The site on this bacterial OmpA family protein poses a mixed chemical problem. Leucine and methionine sit among charged side chains on a helical stretch, beside strands bearing aromatic residues and a largely nonpolar loop. A binder has to cover the greasy surface while accommodating the charges around it.

The target sequence is: MELGLAGAKLTSSEIYTQLKASGHVSIYGIYFDFDKADIKPESEPTLREIAKFLKENPHIKLYVVGHTDNVGKLEYNMELSRRRAEAVVRELTEKYGISKDRLRAFGVGPLAPVSSNSTEEGRAKNRRVELVEQ

The starting binder, a nanobody, is: QVKLEESGGGLVQAGGSLRLSCAASGRTFDILAVGWFRQTPGKERELVAAIIYEVNITHYADSVKGRFTISRDNAKSTVYLQMNSLKPEDTAVYYCAAYVYDSPTFYWGPGTQVTVSS

Predicted starting complex, target first:
């Protein structure tokens, strides 16, 4: 049983498995520059797997949820996470052909951490995009 | 404009329970999320629990996981924090905060004191 990193950059079948098990999956292979919402090209392999998952499962609708760590102003992180989630949705719809009605973007900033914000390791785990089954 | 009012705080013995309420009024349709925060003197506010409305995410700080439960009553525009197995370390002023979709800001309640005696 592999823990942690393998689950974060998953194949389409691993995305399906986690969504079935818990209704959500954290995605760590989508990259942004500091303070920016533009998706970096290194994110393409992960976006392809998400798109493949969505094409293989045409009945599934997702929330795309942006998360931050707790560094910085709360209101700023809410907005940044929203813009990042919107960028992911735009990429999936415009570049990979996923129907807009299947995806909704939300930003929740630091309100739903998965690890402690007191260490850099925990903060890195909190800086993520999450897929949540509607 | 959203206004929040906390209630349910007070003094309780360690091991006891309290239920905090956060009643929202005004343009409550625009609320995206509600978080409970707490603050002790000399420290920054810490996130205790949150509920994100549209995506059905709930979150709990590690220090309260398994003991606290956040819940929502949409008909009353109210969010609750059920606090069980209280410890002296839970003593703080508890604030609810609502994040509003179109005015990207948090609206804060005035806070309610929770004091847990040993």
């Amino acid at each position: 049983m592999e823990l942690g990193l393998a689950g974060a950059k998953l194949t389409s079948s691993e995305i399906y498995t986690q969504l079935k098990a818990s209704g959500h999956v954290s995605i760590y292979g989508i990259y942004f520059d500091f303070d920016k919402a533009d998706i970096k090209p290194e994110s393409e392999p992960t976006l392809r797997e998400i798109a493949k998952f969505l094409k293989e499962n045409p009945h599934i609708k997702l929330y795309v949820v942006g998360h931050t760590d707790n560094v910085g102003k709360l209101e700023y992180n809410m907005e940044l996470s929203r813009r990042r989630a919107e960028a992911v949705v735009r990429e999936l719809t415009e570049k990979y052909g996923i129907s807009k009605d299947r995806l909704r973007a939300f930003g929740v900033g630091p309100l739903a951490p998965v690890s402690s914000n007191s260490t850099e390791e925990g903060r890195a785990k909190n800086r993520r995009v999450e897929l949540v089954e509607q | 404009q959203v206004k929040l009012e906390e209630s349910g705080g007070g003094l309780v013995q360690a091991g006891g329970s309290l239920r905090l309420s956060c009643a929202a009024s005004g343009r409550t349709f625009d609320i995206l999320a509600v978080g409970w925060f707490r603050q002790t003197p000399g420290k920054e506010r810490e996130l205790v629990a949150a509920i994100i409305y549209e995506v059905n995410i709930t979150h709990y700080a590690d220090s309260v996981k398994g003991r606290f439960t956040i819940s929502r009553d949409n008909a009353k525009s109210t969010v609750y924090l059920q606090m069980n197995s209280l410890k002296p370390e839970d003593t703080a002023v508890y604030y609810c905060a609502a994040y509003v979709y179109d005015s990207p800001t948090f609206y804060w309640g005035p806070g309610t004191q929770v004091t847990v005696s040993s």

All structures and outcomes here come from computation, and none has been confirmed by experiment. Residues are numbered sequentially along each chain, with no antibody numbering scheme. CDR1, CDR2 and CDR3 are the nanobody's variable loops.

## Pro104 to Ala

The binder's Pro104, in CDR3, only grazes the target's helical Glu75 and Glu79. Is predicted binding worse or better with Ala here?

Result: Much better, and this variant becomes the best design so far. Ala104 touches the same glutamates just as lightly, but the binder's Tyr101 now rests against the target's Arg82. Removing the proline ring may let CDR3 settle more comfortably along the helix.

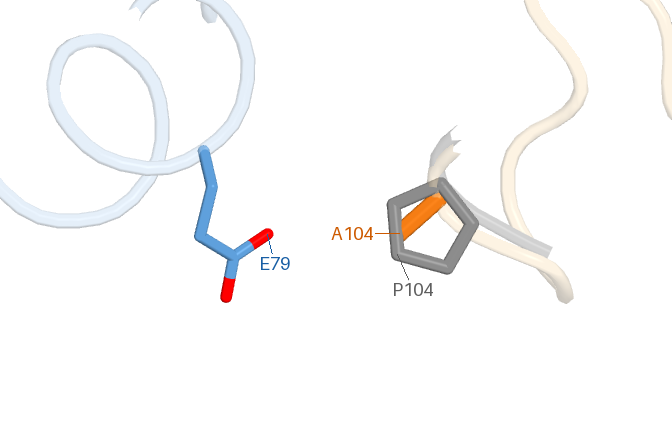
Pro104 to Ala near the target's Glu79, with the old side chain gray, the new one orange and target residues blue. These views use one predicted model apiece and draw its polar contacts as dashes; the description keeps to bonds found in a majority of the models.

## Val55 to Ile

In CDR2, the binder's Val55 lies against Tyr63 and Phe106 on the target's strands. Where does the Ile variant stand relative to the best design so far?

Result: About level in predicted binding, so Val stays. Ile55 keeps Tyr63 but trades the target's Phe106 for Val65. One nonpolar contact seems to compensate for the other.

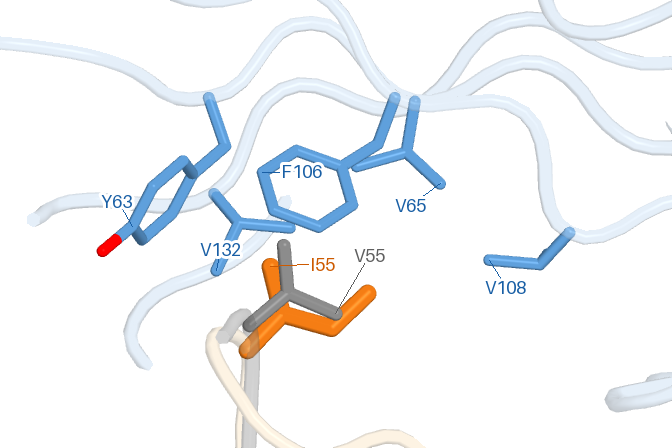
Val55 to Ile with the target's Tyr63, Val65, Phe106, Val108 and Val132.

## Ala104 to Thr

The binder's Ala104 brushes the target's Glu75 and Glu79. Would Thr leave the design binding any differently?

Result: Yes, it is predicted to bind more weakly, and Ala stays. Thr104 makes the same faint contacts, so these do not explain the drop. A branched side chain may restrict the loop where a small one fits easily.

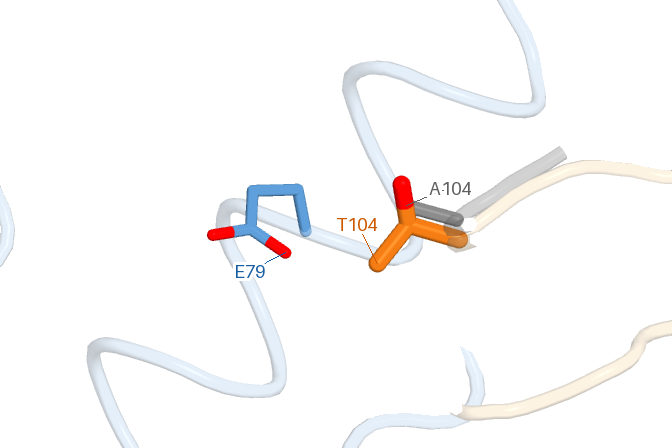
Ala104 to Thr beside the target's Glu79.

## Tyr99 to Arg

The binder's Tyr99, in CDR3, packs against the target's helical Met78. Does the Arg variant clear the bar set by the best design so far?

Result: No, its predicted binding falls far short, and Tyr stays. The variant has no reliable modelled position on the target, so its contacts cannot be read. A flexible, charged side chain is probably a poor substitute for a phenol ring against methionine.

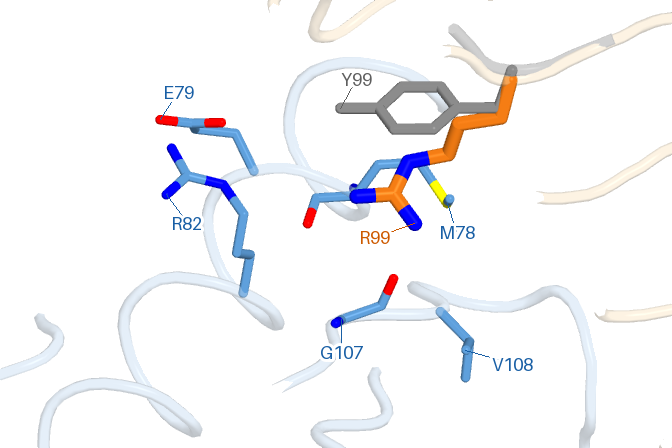
Tyr99 to Arg, laid onto the earlier design's pose, with the target's Met78, Glu79, Arg82, Gly107 and Val108.

## Thr105 to Pro

The binder's Thr105, also in CDR3, makes only glancing contact with the target's Glu75. Would Pro help or hurt the interaction?

Result: It is predicted to hurt badly, and Thr stays. No trustworthy complex emerges. Proline restricts the backbone and removes its amide hydrogen, which could distort the loop even at a position that contributes little direct contact.

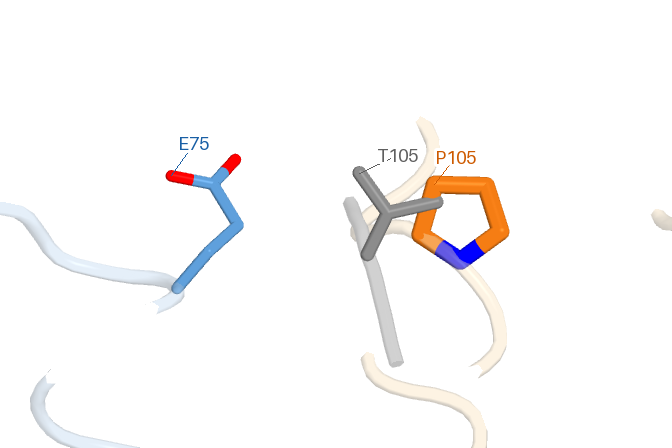
Thr105 to Pro beside the target's Glu75.

## Glu54 to Ile

In CDR2, the binder's Glu54 forms a salt bridge with the target's Arg104 and lies against its Tyr63 and Phe106. If we change it to Ile, do we lose affinity?

Result: Yes, predicted affinity falls, and Glu stays. Ile54 retains only the target's Phe106, which the binder's Tyr101 now touches too. The binder's Ile52 also loses the target's Val108, and its Val55 loses Tyr63. The missing charge pair and the looser CDR2 packing may both contribute.

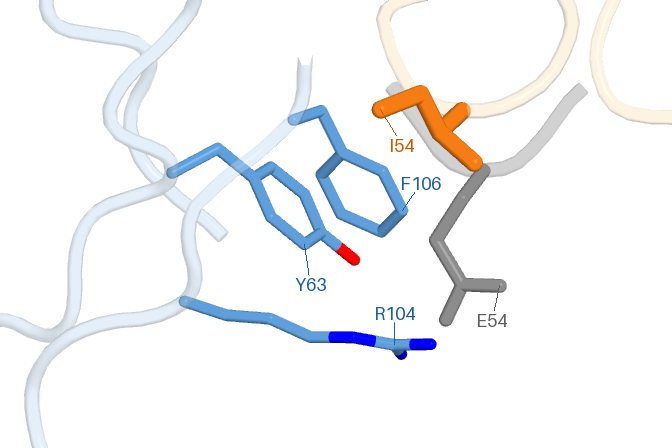
Glu54 to Ile with the target's Tyr63, Arg104 and Phe106.

## Ile52 to Val

The binder's Ile52, in CDR2, sits against Val108 and Leu111 in the target's loop. Is predicted binding worse or better with Val?

Result: Worse, so Ile stays. Val52 keeps Val108 but no longer reaches Leu111, and the binder's Glu54 stops packing against the target's Tyr63. Being one carbon shorter, valine probably fills this nonpolar space less well.

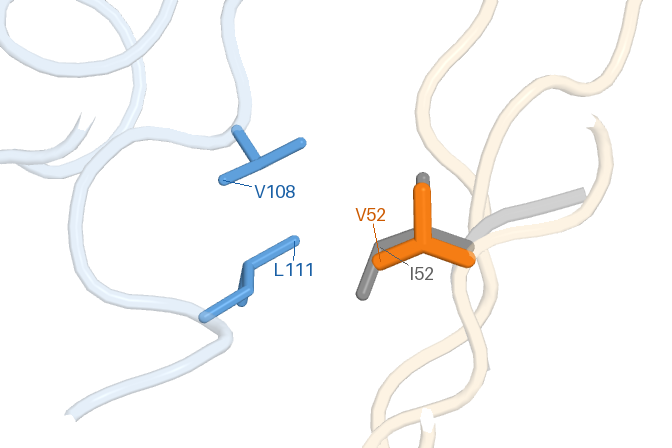
Ile52 to Val with the target's Val108 and Leu111.

## Tyr99 to Ala

The ring of the binder's Tyr99 covers the target's Met78. Where does a variant with Ala here stand against the best design so far?

Result: Far behind in predicted binding, and Tyr stays. The modelled placement of this variant is too uncertain to interpret. A lone methyl group presumably cannot replace the surface that tyrosine offers the helix.

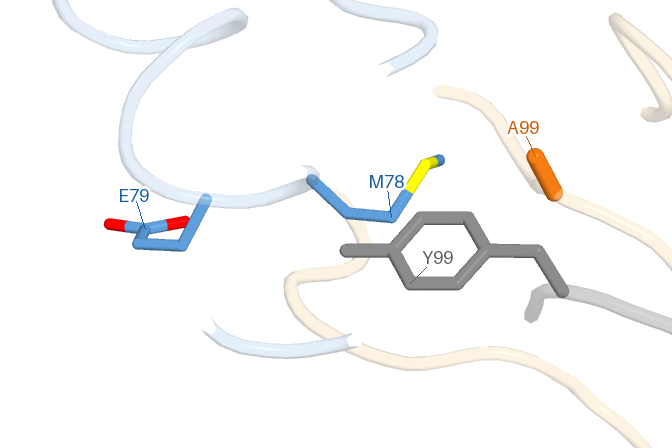
Tyr99 to Ala with the target's Met78 and Glu79.

## Ile52 to Met

The binder's Ile52 touches the target's Val108 and Leu111. Would Met make it bind any differently?

Result: Yes, far more weakly in the prediction, so Ile stays. Met52 contacts Val108 but misses Leu111 despite its length. With both a shorter and a longer side chain doing worse, isoleucine's particular branched shape seems to matter.

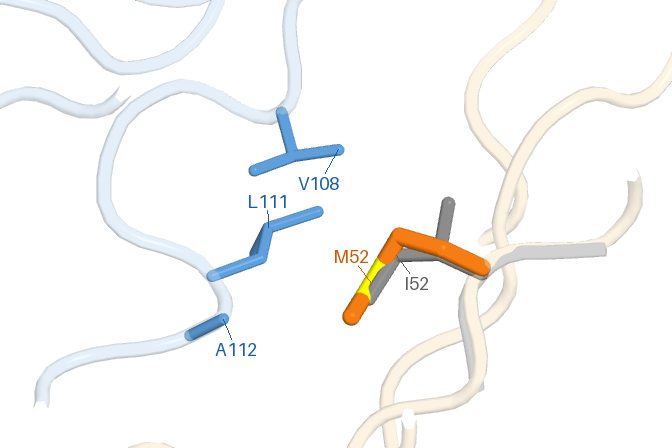
Ile52 to Met with the target's Val108, Leu111 and Ala112.

## Tyr99 to Phe

Changing the binder's Tyr99, which lies on the target's Met78, to Phe removes just the hydroxyl. Is this variant at least as good as the best design so far?

Result: No, it is predicted to fall well short, and Tyr stays. Phe99 still packs against Met78, so the contacts do not account for the large loss. The hydroxyl seems important, perhaps as a partner for the target's nearby Glu79.

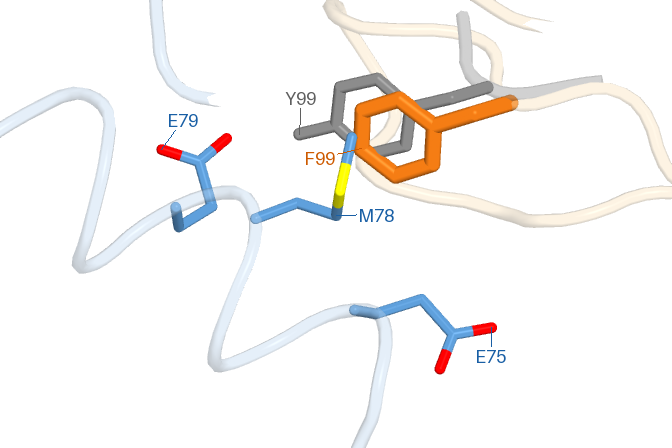
Tyr99 to Phe with the target's Glu75, Met78 and Glu79.

## Glu54 to Asp

The binder's Glu54 pairs with the target's Arg104 while resting on its Tyr63 and Phe106. Would the shorter Asp help or hurt?

Result: It hurts predicted binding greatly, and Glu stays. Asp54 keeps the salt bridge and the contact with the target's Phe106, but a backbone hydrogen bond to Tyr63 replaces the packing there. Charge alone appears insufficient: glutamate's extra length may let it reach the arginine while lying across the aromatic rings.

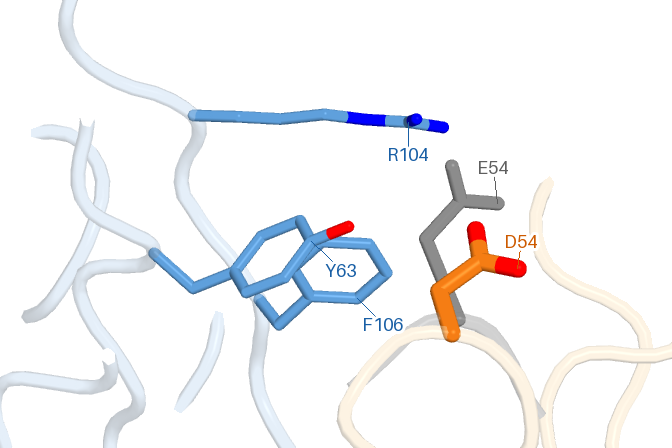
Glu54 to Asp with the target's Tyr63, Arg104 and Phe106.

## Phe106 to Pro

The binder's own Phe106, in CDR3, nestles among the target's Leu74, Glu75, Met78 and Leu111. If we make it Pro, do we lose affinity?

Result: Yes, predicted affinity drops steeply, and Phe stays. The variant cannot be placed on the target with confidence. The change both removes a ring spanning the target's helix and loop and constrains the backbone, and either could be responsible.

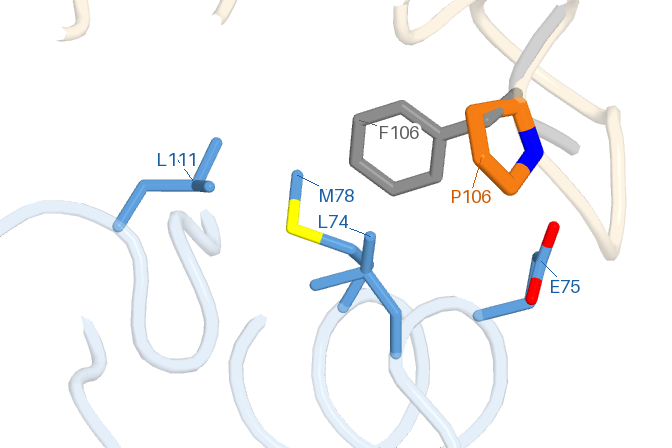
The binder's Phe106 to Pro, laid onto the earlier design's pose, with the target's Leu74, Glu75, Met78 and Leu111.

## Tyr101 to Gln

The binder's Tyr101, in CDR3, leans on the target's helical Arg82. Is predicted binding worse or better with Gln?

Result: Better, and this variant, carrying Ala104 and Gln101, becomes the best design so far. Gln101 still packs against Arg82, so no new partner explains the gain. A slimmer, flexible polar side chain may suit this charged part of the helix better than a bulky ring.

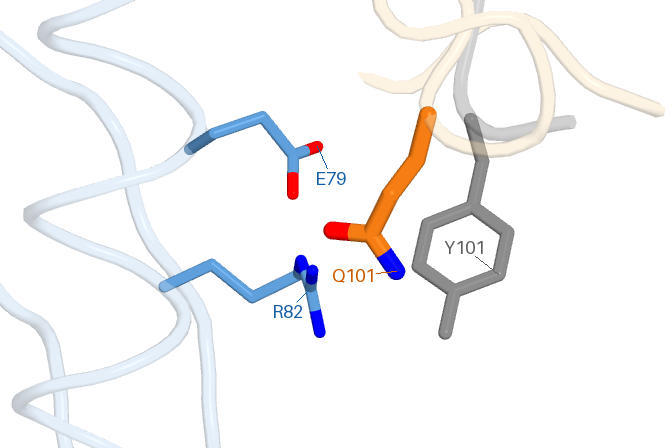
Tyr101 to Gln with the target's Glu79 and Arg82.

## Leu32 to Glu

In CDR1, the binder's Leu32 touches the target's Phe106. Where does the Glu variant stand relative to the best design so far?

Result: Ahead in predicted binding, so Glu32 joins Gln101 and Ala104 in the best design so far. Glu32 makes no persistent contact with the target, and the binder's Ile52 loses its contact with the target's Leu111. These losses do not explain the improvement, which might instead come from CDR1's shape or the added charge.

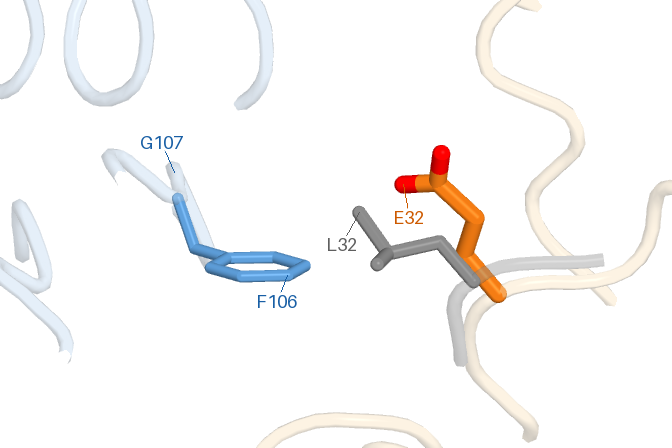
Leu32 to Glu with the target's Phe106 and Gly107.

## Tyr99 to Asn

In the current design, the binder's Tyr99 packs against the target's Met78 and also hydrogen-bonds to Glu79. Would Asn leave it binding any differently?

Result: Yes, it is expected to bind much more weakly, and Tyr stays. Asn99 touches Met78 but lacks the bond to Glu79. The binder's Gln101 also loses the target's Arg82, and the binder's Phe106 loses a backbone hydrogen bond to Glu75. Together with the Arg, Ala and Phe variants, this suggests that the position needs both the ring and the hydroxyl at its tip.

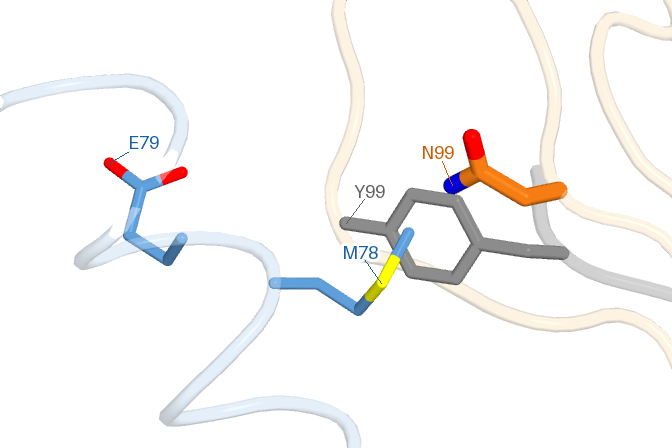
Tyr99 to Asn with the target's Met78 and Glu79.

## The design and its target

The best design overall combines Leu32 to Glu, Tyr101 to Gln and Pro104 to Ala. It is predicted to bind far better than the starting nanobody, with a confidently modelled interface.

Its sequence is: QVKLEESGGGLVQAGGSLRLSCAASGRTFDIEAVGWFRQTPGKERELVAAIIYEVNITHYADSVKGRFTISRDNAKSTVYLQMNSLKPEDTAVYYCAAYVQDSATFYWGPGTQVTVSS

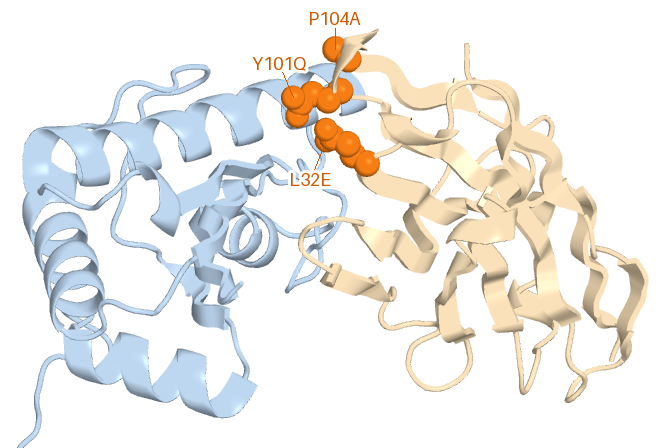
The whole final complex, with the target pale blue, the binder pale orange and the side chains that differ from the start as orange spheres.

Along the target's helix, the predictions favor aromatic side chains from CDR3. The binder's Tyr99 covers Met78 and hydrogen-bonds to Glu79, while its Phe106 bridges from Leu74, Glu75 and Met78 to the loop's Leu111. Beside them, a small Ala at binder position 104 suits the space by Glu79, and a polar Gln at 101 suits Arg82.

On the target's strands and loop, the predictions favor a close fit from CDR2. The binder needs Glu54 to pair with the target's Arg104 and lie on its Tyr63 and Phe106, Ile52 against the target's Val108, and either Val or Ile at 55. Binder position 32 does better with Glu than Leu, even without steady contact.

Other binder residues complete the modelled interface, though no variant tests them. Phe37 and Trp108 cover the target's Leu74, Leu47 and Ala50 meet Leu111, and His59 lies along Leu111, Ala112 and Pro113, hydrogen-bonding to the proline's backbone.

The predictions argue against proline at binder positions 104 to 106, and against assuming that a similar side chain will do: Phe for Tyr99, Asp for Glu54, and Val or Met for Ile52 all weaken modelled binding.